# Reading a nanobody interface with a bacterial addiction module antitoxin

The starting design is a 121-residue nanobody that lies against its target, a bacterial addiction module antitoxin, using both its CDR loops and its framework. All structures and binding effects described here come from computation, not from measurement.

Target sequence: MANYKLVFRQSVAKDFRPIPNKDVTRILQRIEELQENPRPVGSEKLSGQERYRVRQGVYRIIYEVADELLIVTVVKVGHRKQVYKRS

Starting nanobody: QWQLVESGGGLVQAGGSLRLSCTASGFVSGIGLMGWYRQTAGNEREWVAWITTDGFPIYADSVKGRFTISRDNAKNTVYLQMNSLKPEDTAVYYCAALRRIPGTVKRKAYWGQGTPVTVSS

A model of the two together, with the target as the first chain:
Amino acid sequence: MANYKLVFRQSVAKDFRPIPNKDVTRILQRIEELQENPRPVGSEKLSGQERYRVRQGVYRIIYEVADELLIVTVVKVGHRKQVYKRS
Amino acid sequence: QWQLVESGGGLVQAGGSLRLSCTASGFVSGIGLMGWYRQTAGNEREWVAWITTDGFPIYADSVKGRFTISRDNAKNTVYLQMNSLKPEDTAVYYCAALRRIPGTVKRKAYWGQGTPVTVSS
């Protein structure tokens, strides 16, 4: 299987600030799985561009996929109530 | 059998520097993200930094700008350069790694034994 490079937007570190440390670890486990399968069962495409969402417990992970470059970029992580409140 | 082995902890004055190292020793494959957590007495472990296999770092806000994580994939080793140390950085520092479970895409987290760091005022 193709192995995608994993990168993060700078703002994602701030997204982790309110998240309990054990949940940060579980979120990172889920994120790393995307390197081998960027469109797993349960993923949801959010736009006509290659932006997606997966769940980890009450948290949402928003990411972009560049298949030609083999890059997954984590865009935002947050509690489902918070990830959508600031739109 | 494999294990994470930390080194480099110790006593340092505020404003000083330390460099931590952690090596995944033994026969192991499937190591992905590596990082550092720390724990103060009476508190839960907190993440400090993670680094991807391709060298992309992510830091907790409390250490950003002062700590630098790096890795050497040929040696399965992760480093934490800690500068401008504060007494609040006093903790036991644990190396962490995510390892892919063979035959799946799932990961399991593994931890070292910890290396104590004391920053005196």
């Amino acid at each position: 299987m193709a192995n995608y490079k994993l990168v993060f937007r700078q703002s994602v570190a701030k997204d982790f600030r309110p998240i309990p440390n054990k949940d940060v670890t579980r979120i990172l486990q889920r994120i790393e799985e995307l390197q081998e399968n960027p469109r797993p069962v349960g993923s949801e495409k959010l736009s006509g561009q290659e932006r997606y969402r997966v769940r980890q417990g009450v948290y949402r992970i928003i990411y972009e996929v560049a298949d030609e470059l083999l890059i997954v970029t984590v865009v935002k992580v947050g509690h489902r109530k918070q990830v959508y409140k600031r739109s | 059998q494999w294990q994470l082995v930390e080194s480099g902890g110790g006593l340092v004055q505020a404003g000083g520097s330390l460099r931590l190292s952690c090596t995944a020793s033994g026969f192991v494959s499937g190591i992905g993200l590596m990082g550092w957590y720390r724990q103060t007495a009476g508190n839960e472990r907190e993440w400090v930094a993670w680094i991807t296999t391709d060298g992309f770092p992510i830091y907790a806000d409390s250490v950003k700008g002062r700590f630098t994580i790096s890795r050497d994939n040929a040696k399965n080793t992760v480093y934490l350069q800690m500068n401008s140390l504060k007494p609040e950085d006093t903790a036991v520092y644990y190396c962490a790694a995510l390892r892919r479970i063979p035959g799946t895409v799932k990961r399991k987290a593994y931890w070292g034994q910890g290396t104590p760091v004391t920053v005196s005022s």

Residues are numbered sequentially along each chain, not by an antibody scheme. In the binder's CDR2, T52, D54 and F56 rest on the target strand running from K5 to F8, I58 fits among target F8, V12, A13 and F16, and W50 covers target L28. From the framework, W47 lies against target F16 and V24, Y37 hydrogen-bonds to target T25, and D61 forms a salt bridge with target R17.

CDR3 follows an acidic stretch of target helix, where binder R100, K106 and R107 pair with target E32, E33 and E36. Nearby, L33 of CDR1 also meets target E32. Each design below is made from the best one so far, the baseline, and compared with it.

## 1. What does I58L/V105Y/R107K do?

This design is predicted to bind far worse. Binder R107 lies along the helix and forms salt bridges with target E32 and E36, whereas lysine keeps only the bridge to E32. Leucine at 58 gives up target F8 and V12 while reaching L28, and the new Y105 leans on target N37.

Either the thinner charge network or the shifted hydrophobic fit could be responsible, since the swaps come together. The starting design remains the baseline.

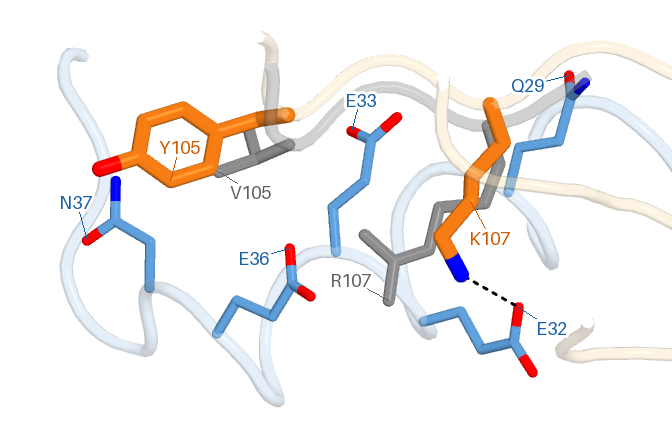
R107K and V105Y near target Q29, E32, E33, E36 and N37, with old side chains gray, new ones orange and target residues blue. These views use one predicted model apiece and draw its polar contacts as dashes; the text follows the consensus of the predictions, so the two can differ.

## 2. How does K106S affect the complex?

Predicted affinity falls sharply. In CDR3, K106 forms a salt bridge with target E33, while the short, neutral serine finds no lasting partner. The backbone hydrogen bonds from binder R45 and W47 to target N21 also vanish, suggesting that in this setting the swap disturbs how the framework sits. The baseline is unchanged.

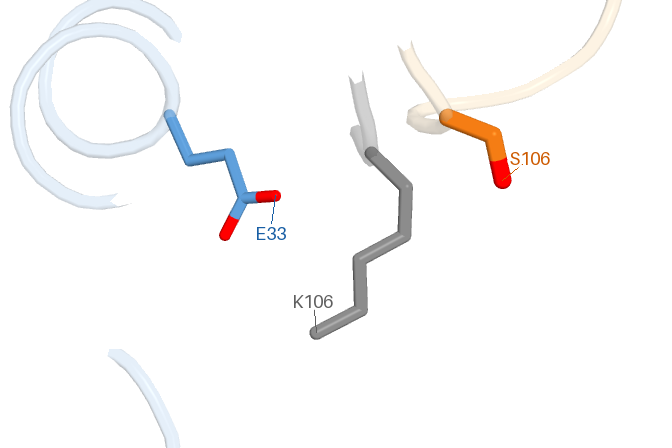
K106S beside target E33.

## 3. What about K106V?

The calculation strongly disfavors it. Valine has no charge to pair with target E33 as lysine does, but this design yields no reliable bound arrangement, so its contacts cannot explain the result. The swap is dropped.

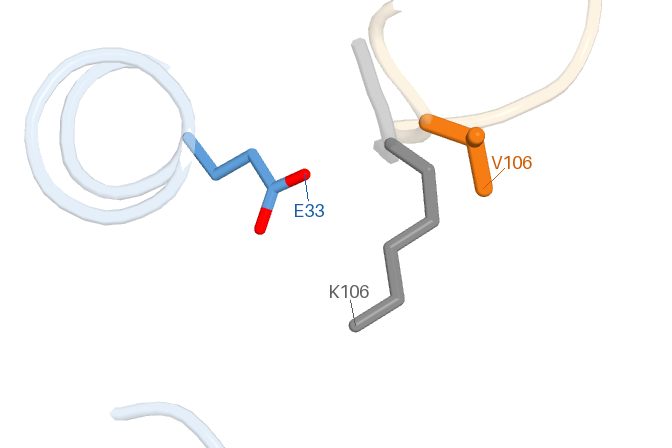
K106V beside target E33.

## 4. Does L33I make a difference?

Predicted binding stays about the same. At this CDR1 position, isoleucine keeps both the packing and the backbone hydrogen bond that leucine makes with target E32, as seems reasonable for an isomer. Elsewhere, binder V105 replaces R100 in resting against target E36. The baseline keeps leucine.

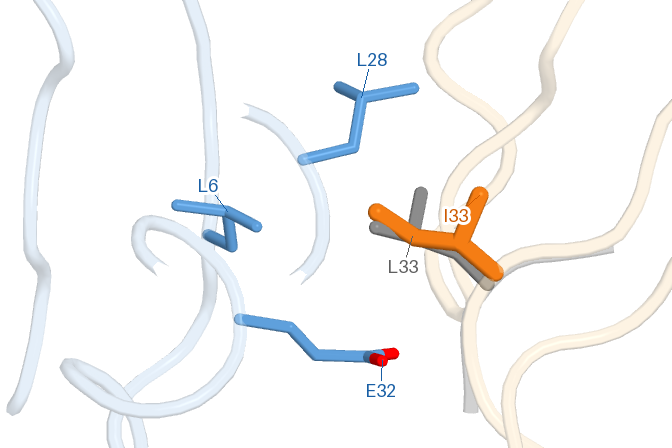
L33I with target L6, L28 and E32.

## 5. What follows from K106S/R107Y/A109L?

Together, these CDR3 swaps are predicted to stabilize the complex. Y107 gives up arginine's salt bridges but lies across target E32, E33 and E36, hydrogen-bonds to Q35 and E36, and keeps the backbone bond to Q29. S106 only grazes target E33, and L109, like alanine before it, hardly meets target T25 and Q29. In CDR2, F56 shifts from target V7 toward R9 and Q10.

K106S, so costly alone, is acceptable in this company, though no single swap can be credited with the gain. This design becomes the baseline.

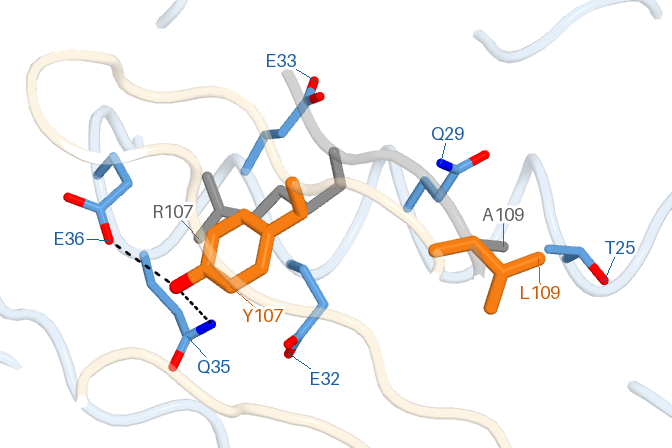
R107Y and A109L along target T25, Q29, E32, E33, Q35 and E36.

## 6. How does L109D fare?

The modelled interaction gets much weaker. Aspartate actually touches the target more than leucine does, resting on T25 and hydrogen-bonding to Q29. However, binder Y107 loses its backbone bond to that same Q29, and binder F56 and K64 part from target R9 and R17, respectively.

The new bond may compete with the old one, and a negative charge may be unwelcome near an acidic helix. L109 stays.

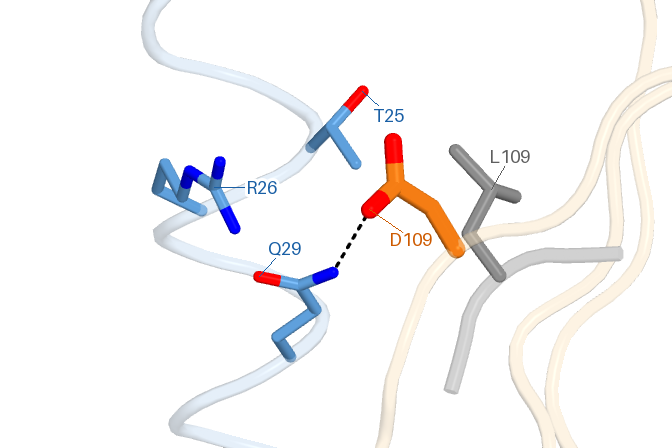
L109D facing target T25, R26 and Q29.

## 7. What happens with L33A?

Predicted affinity rises. Alanine still touches target L28 but loses leucine's packing and backbone bond with target E32. Binder F56 gains target V12, while I58 leaves target F8 and L98 leaves target E32.

These contacts do not readily explain the improvement, although a smaller CDR1 side chain may let neighboring loops settle more comfortably. A33 joins the baseline.

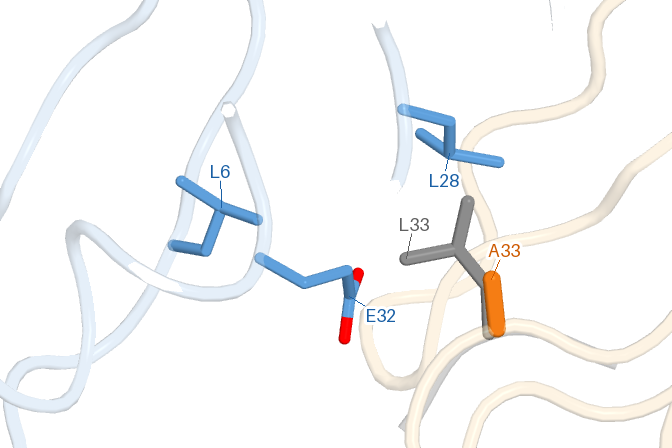
L33A with target L6, L28 and E32.

## 8. What is the effect of Y107L?

The design is predicted to bind worse. Leucine still lies against target E32 and E33, and it makes backbone hydrogen bonds to Q29 and E33. Its side chain, however, cannot reproduce tyrosine's hydrogen bonds to target Q35 and E36. Packing alone seems insufficient on this polar surface, so the swap is set aside.

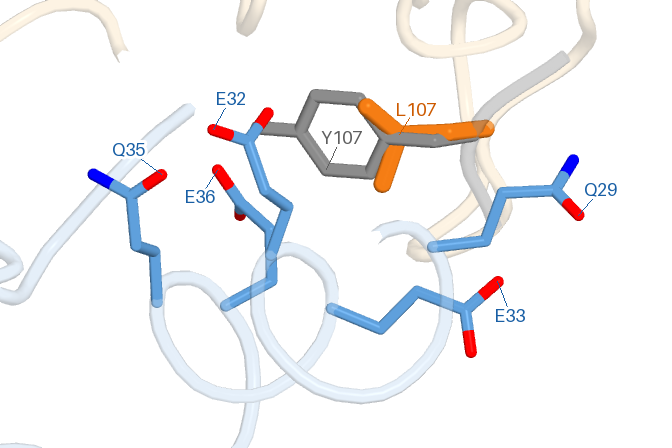
Y107L against target Q29, E32, E33, Q35 and E36.

## 9. Does D54V change the picture?

The modelled interaction is essentially unchanged. At this CDR2 position, aspartate and valine both rest against target K5. Although aspartate beside lysine suggests a salt bridge, the model shows only packing, which may be why the charge is dispensable. The baseline retains D54.

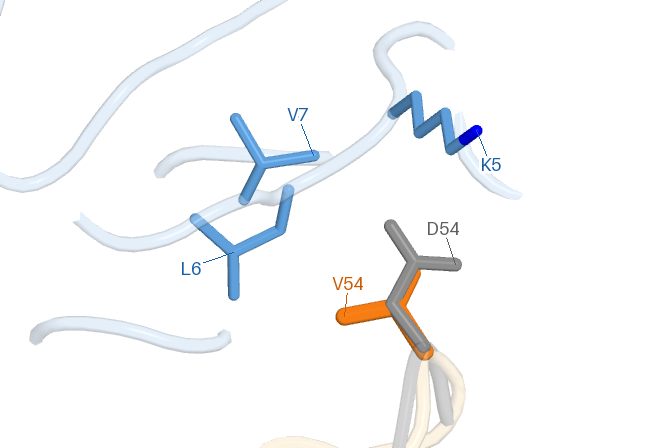
D54V beside target K5, L6 and V7.

## 10. Where does A33Y/P57L/S106T lead?

This combination is predicted to destabilize the complex. Y33 keeps target L28 and adds packing and a backbone bond with target E32, while binder Y107 gains a backbone bond to target E33. L57 and T106, like their predecessors, only brush target A13 and E33, respectively.

The added contacts do not account for the decline. Bulk at 33 is a possible cause, given design 7, but it is not isolated here. None of the swaps is kept.

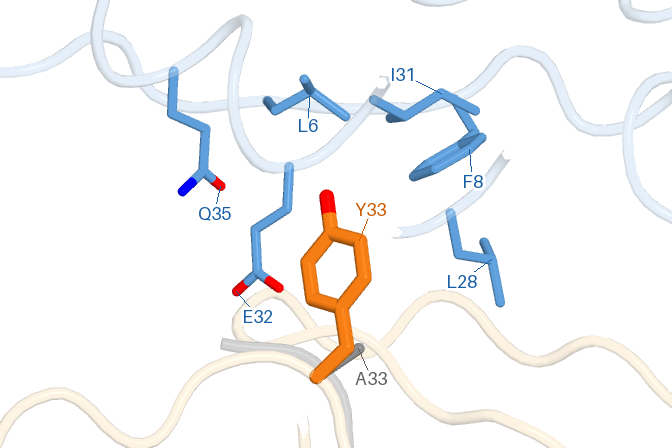
A33Y among target L6, F8, L28, I31, E32 and Q35.

## 11. What does V105N do?

Predicted affinity holds roughly level. Asparagine sits against target E36 just as valine does, though binder L109 slips off target T25, which it touches in the current baseline. This CDR3 position appears to accept a modest side chain, polar or not. V105 stays.

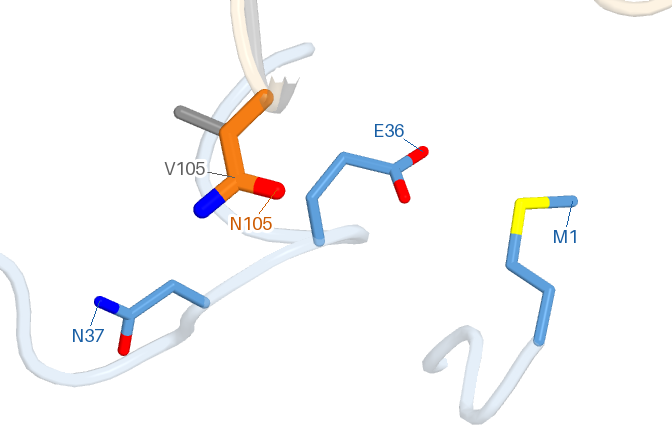
V105N near target M1, E36 and N37.

## 12. How does T53Y/I58K/S106R compare?

It is predicted to bind far worse, and the model cannot place it with confidence. In the baseline, T53 and S106 scarcely reach the target, whereas I58 nestles against target A13 and F16. Burying a lysine charge on that hydrophobic patch could be costly, but the larger residues at 53 and 106 may contribute too. The baseline stands.

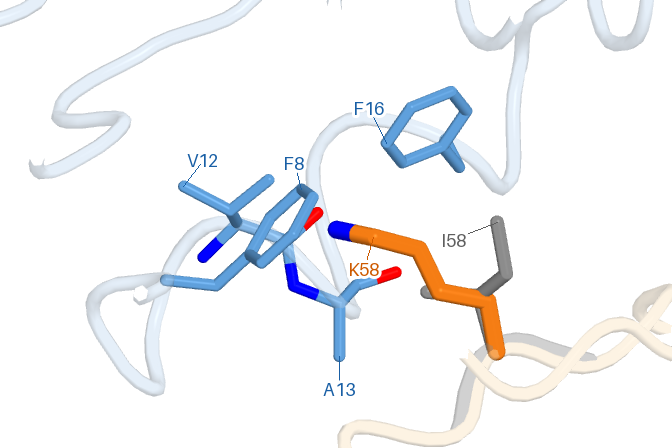
I58K laid onto the earlier design's pose, with target F8, V12, A13 and F16.

## 13. What comes of G32H/Y107N/L109N?

Predicted affinity falls steeply, and no dependable structure of the complex emerges. In the baseline, Y107 spans the target helix from Q29 to E36, L109 rests on target T25, and binder G32 skims target E32. Asparagine may be too short at 107 or too polar at 109, and histidine may crowd CDR1. These possibilities cannot be separated, and the swaps are discarded.

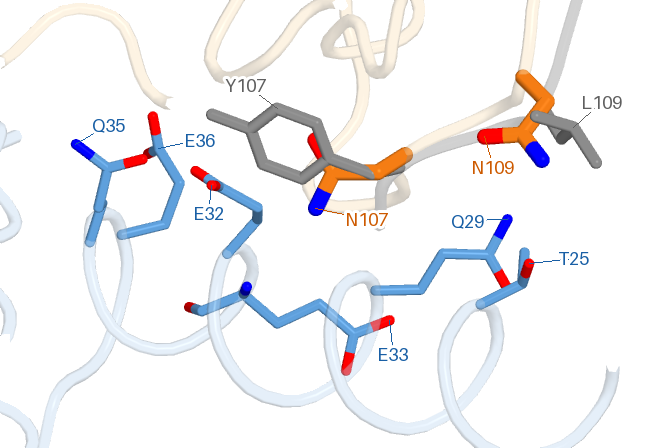
Y107N and L109N with target T25, Q29, E32, E33, Q35 and E36.

## 14. What changes with F56Y?

The modelled interaction gets weaker. In CDR2, F56 lies across target F8, R9, Q10, V12 and A13. Tyrosine adds hydrogen bonds to the target backbone at R9, Q10 and A13 but stays packed only against F8 and A13.

A hydroxyl must shed water to enter an interface, and its new bonds may not repay both that cost and the lost packing. F56 is retained.

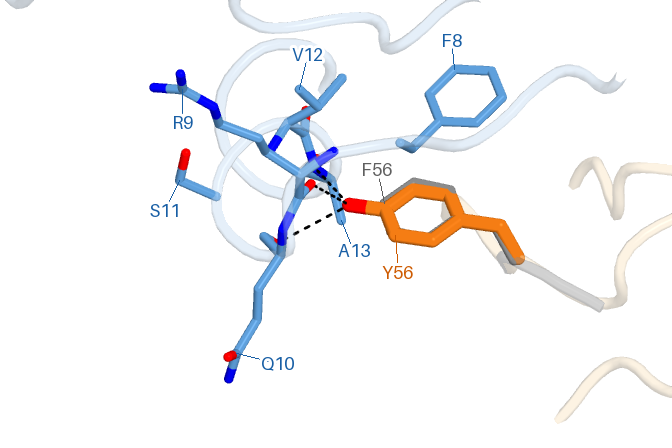
F56Y beside the target segment from F8 to A13.

## 15. How does Y107R play out?

The calculation favors this return to the starting residue. Arginine exchanges tyrosine's hydrogen bonds to target Q35 and E36 for salt bridges with E32 and E36. It also bonds to the backbone of target E32 and preserves the backbone bond to Q29. Binder W47 gains contact with target F16 and a bond to the I19 backbone, while A33 and R100 lose some packing.

Arginine's long reach and positive, hydrogen-bonding tip probably suit these glutamates. This also suggests that tyrosine is not the source of the gain in design 5. R107 enters the baseline.

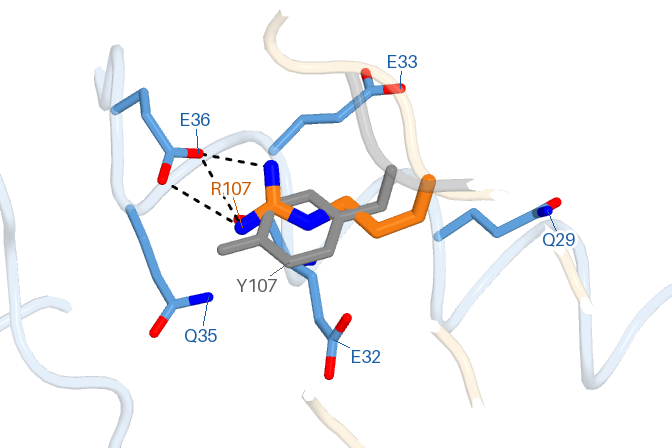
Y107R against target Q29, E32, E33, Q35 and E36.

## 16. What does R100Y bring?

This swap is predicted to destabilize the complex. R100 in CDR3 forms a salt bridge with target E36, which tyrosine hardly reaches. Binder A33 regains target L28, but the hydrogen bonds from R45 to target N21 and from W47 to target I19 disappear. Positive charge seems more useful here than an aromatic ring, and R100 stays.

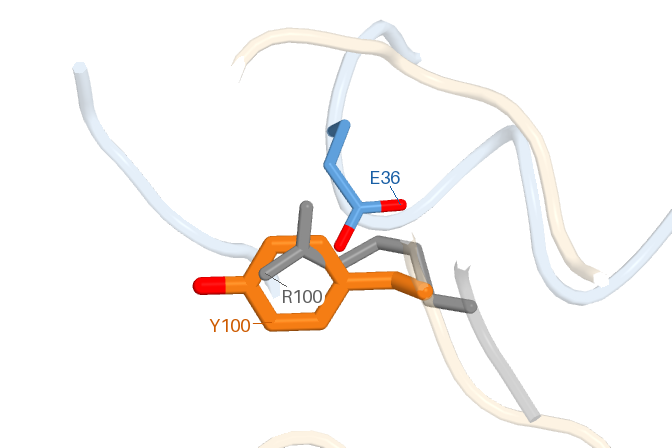
R100Y beside target E36.

## 17. What is the result of A33M/D54E/L109P?

The modelled interaction becomes far weaker. M33 adds packing against target L28 and E32, and E54 reaches target L6 as well as K5, but P109 loses leucine's contact with target T25. CDR3 gains contacts elsewhere on the helix, while framework R45 loses its bond to target N21 and W47 leaves target F16 and I19.

Proline may distort the base of CDR3, or methionine may crowd the interface, but neither is tested alone. The baseline is kept.

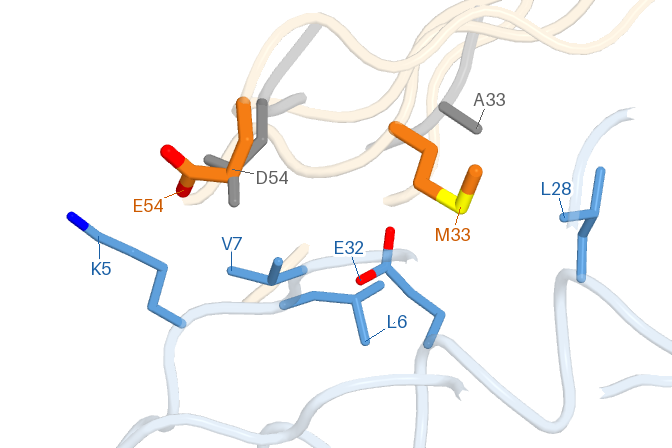
D54E and A33M with target K5, L6, V7, L28 and E32.

## 18. How does F56V behave?

Predicted affinity falls. Valine reaches only target F8, leaving the contacts with R9, Q10, V12 and A13 behind. Binder D54 shifts from target K5 to V7 and the F8 backbone, and W47 loses its bond to target I19. Taken with F56Y, this suggests that the site prefers a broad ring without a polar tip. F56 remains.

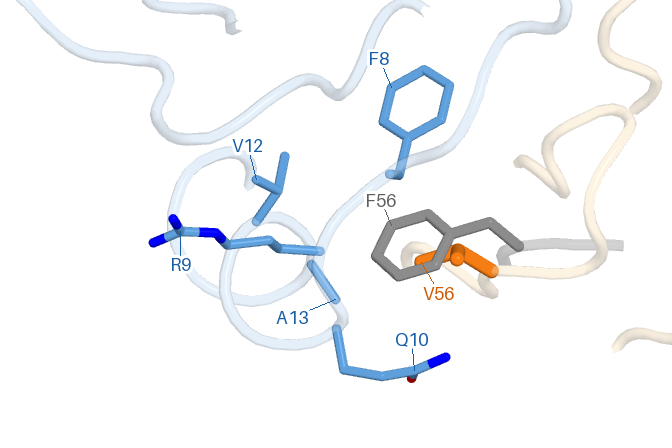
F56V with target F8, R9, Q10, V12 and A13.

## 19. What happens with G32R/A33V/T52Y?

The design is strongly disfavored by the calculation, which finds no trustworthy placement for it. In the baseline, binder G32 lies just within reach of target E32, A33 makes a backbone bond to that glutamate, and T52 rests on target F8. Every swap adds bulk, so crowding is plausible, though it cannot be confirmed. None is carried forward.

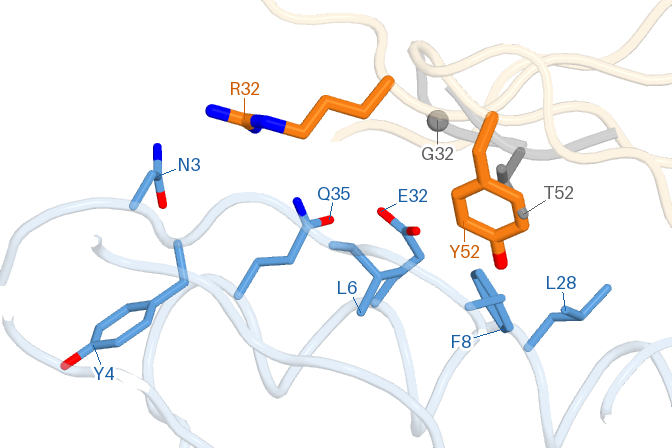
T52Y and G32R among target N3, Y4, L6, F8, L28, E32 and Q35.

## The resulting nanobody and what the target wants

The best design overall is design 15, which differs from the start by L33A/K106S/A109L. It is predicted to bind far better than the starting nanobody, and its interface is modelled with confidence.

Final nanobody: QWQLVESGGGLVQAGGSLRLSCTASGFVSGIGAMGWYRQTAGNEREWVAWITTDGFPIYADSVKGRFTISRDNAKNTVYLQMNSLKPEDTAVYYCAALRRIPGTVSRKLYWGQGTPVTVSS

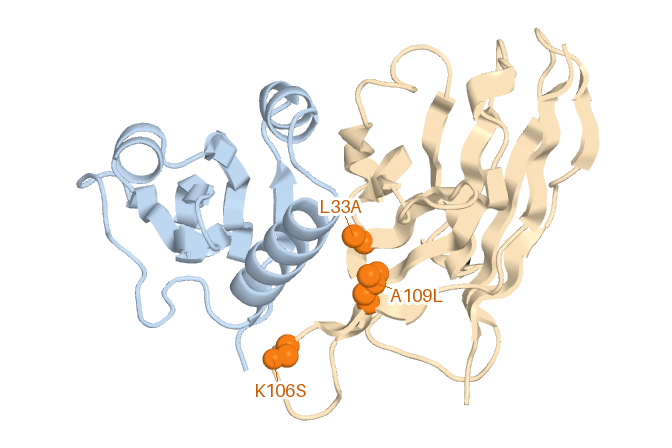
The whole final complex, with the target pale blue, the binder pale orange and the side chains of L33A/K106S/A109L as orange spheres.

On the target's acidic helix, the predictions favor arginine at binder 107, pairing with target E32 and E36, and at 100, pairing with E36. Tyrosine is a poorer choice at both, and leucine is poorer still at 107. Serine at 106 depends on context: it is disfavored alone and appears in favored designs only alongside L109.

On the target's hydrophobic surface, the predictions favor phenylalanine at binder 56, spanning target F8 to A13, and retain isoleucine at 58, against target F16 and L28. Binder W47, W50 and L98 extend this packing, and Y37 and R45 add hydrogen bonds, although none of these is varied here. Alanine is preferred at 33, and leucine fares much better than aspartate at 109. Positions 54 and 105 tolerate valine and asparagine, respectively.

The calculations argue against a hydroxyl or a small side chain at 56 and a negative charge at 109. Less certainly, because the evidence comes from combined swaps, they warn against charge at 58, proline at 109 and added bulk around 32, 33 and 52. Above all, they favor nonpolar packing from CDR2 together with arginines on the acidic helix, rather than extra contacts that disturb this fit.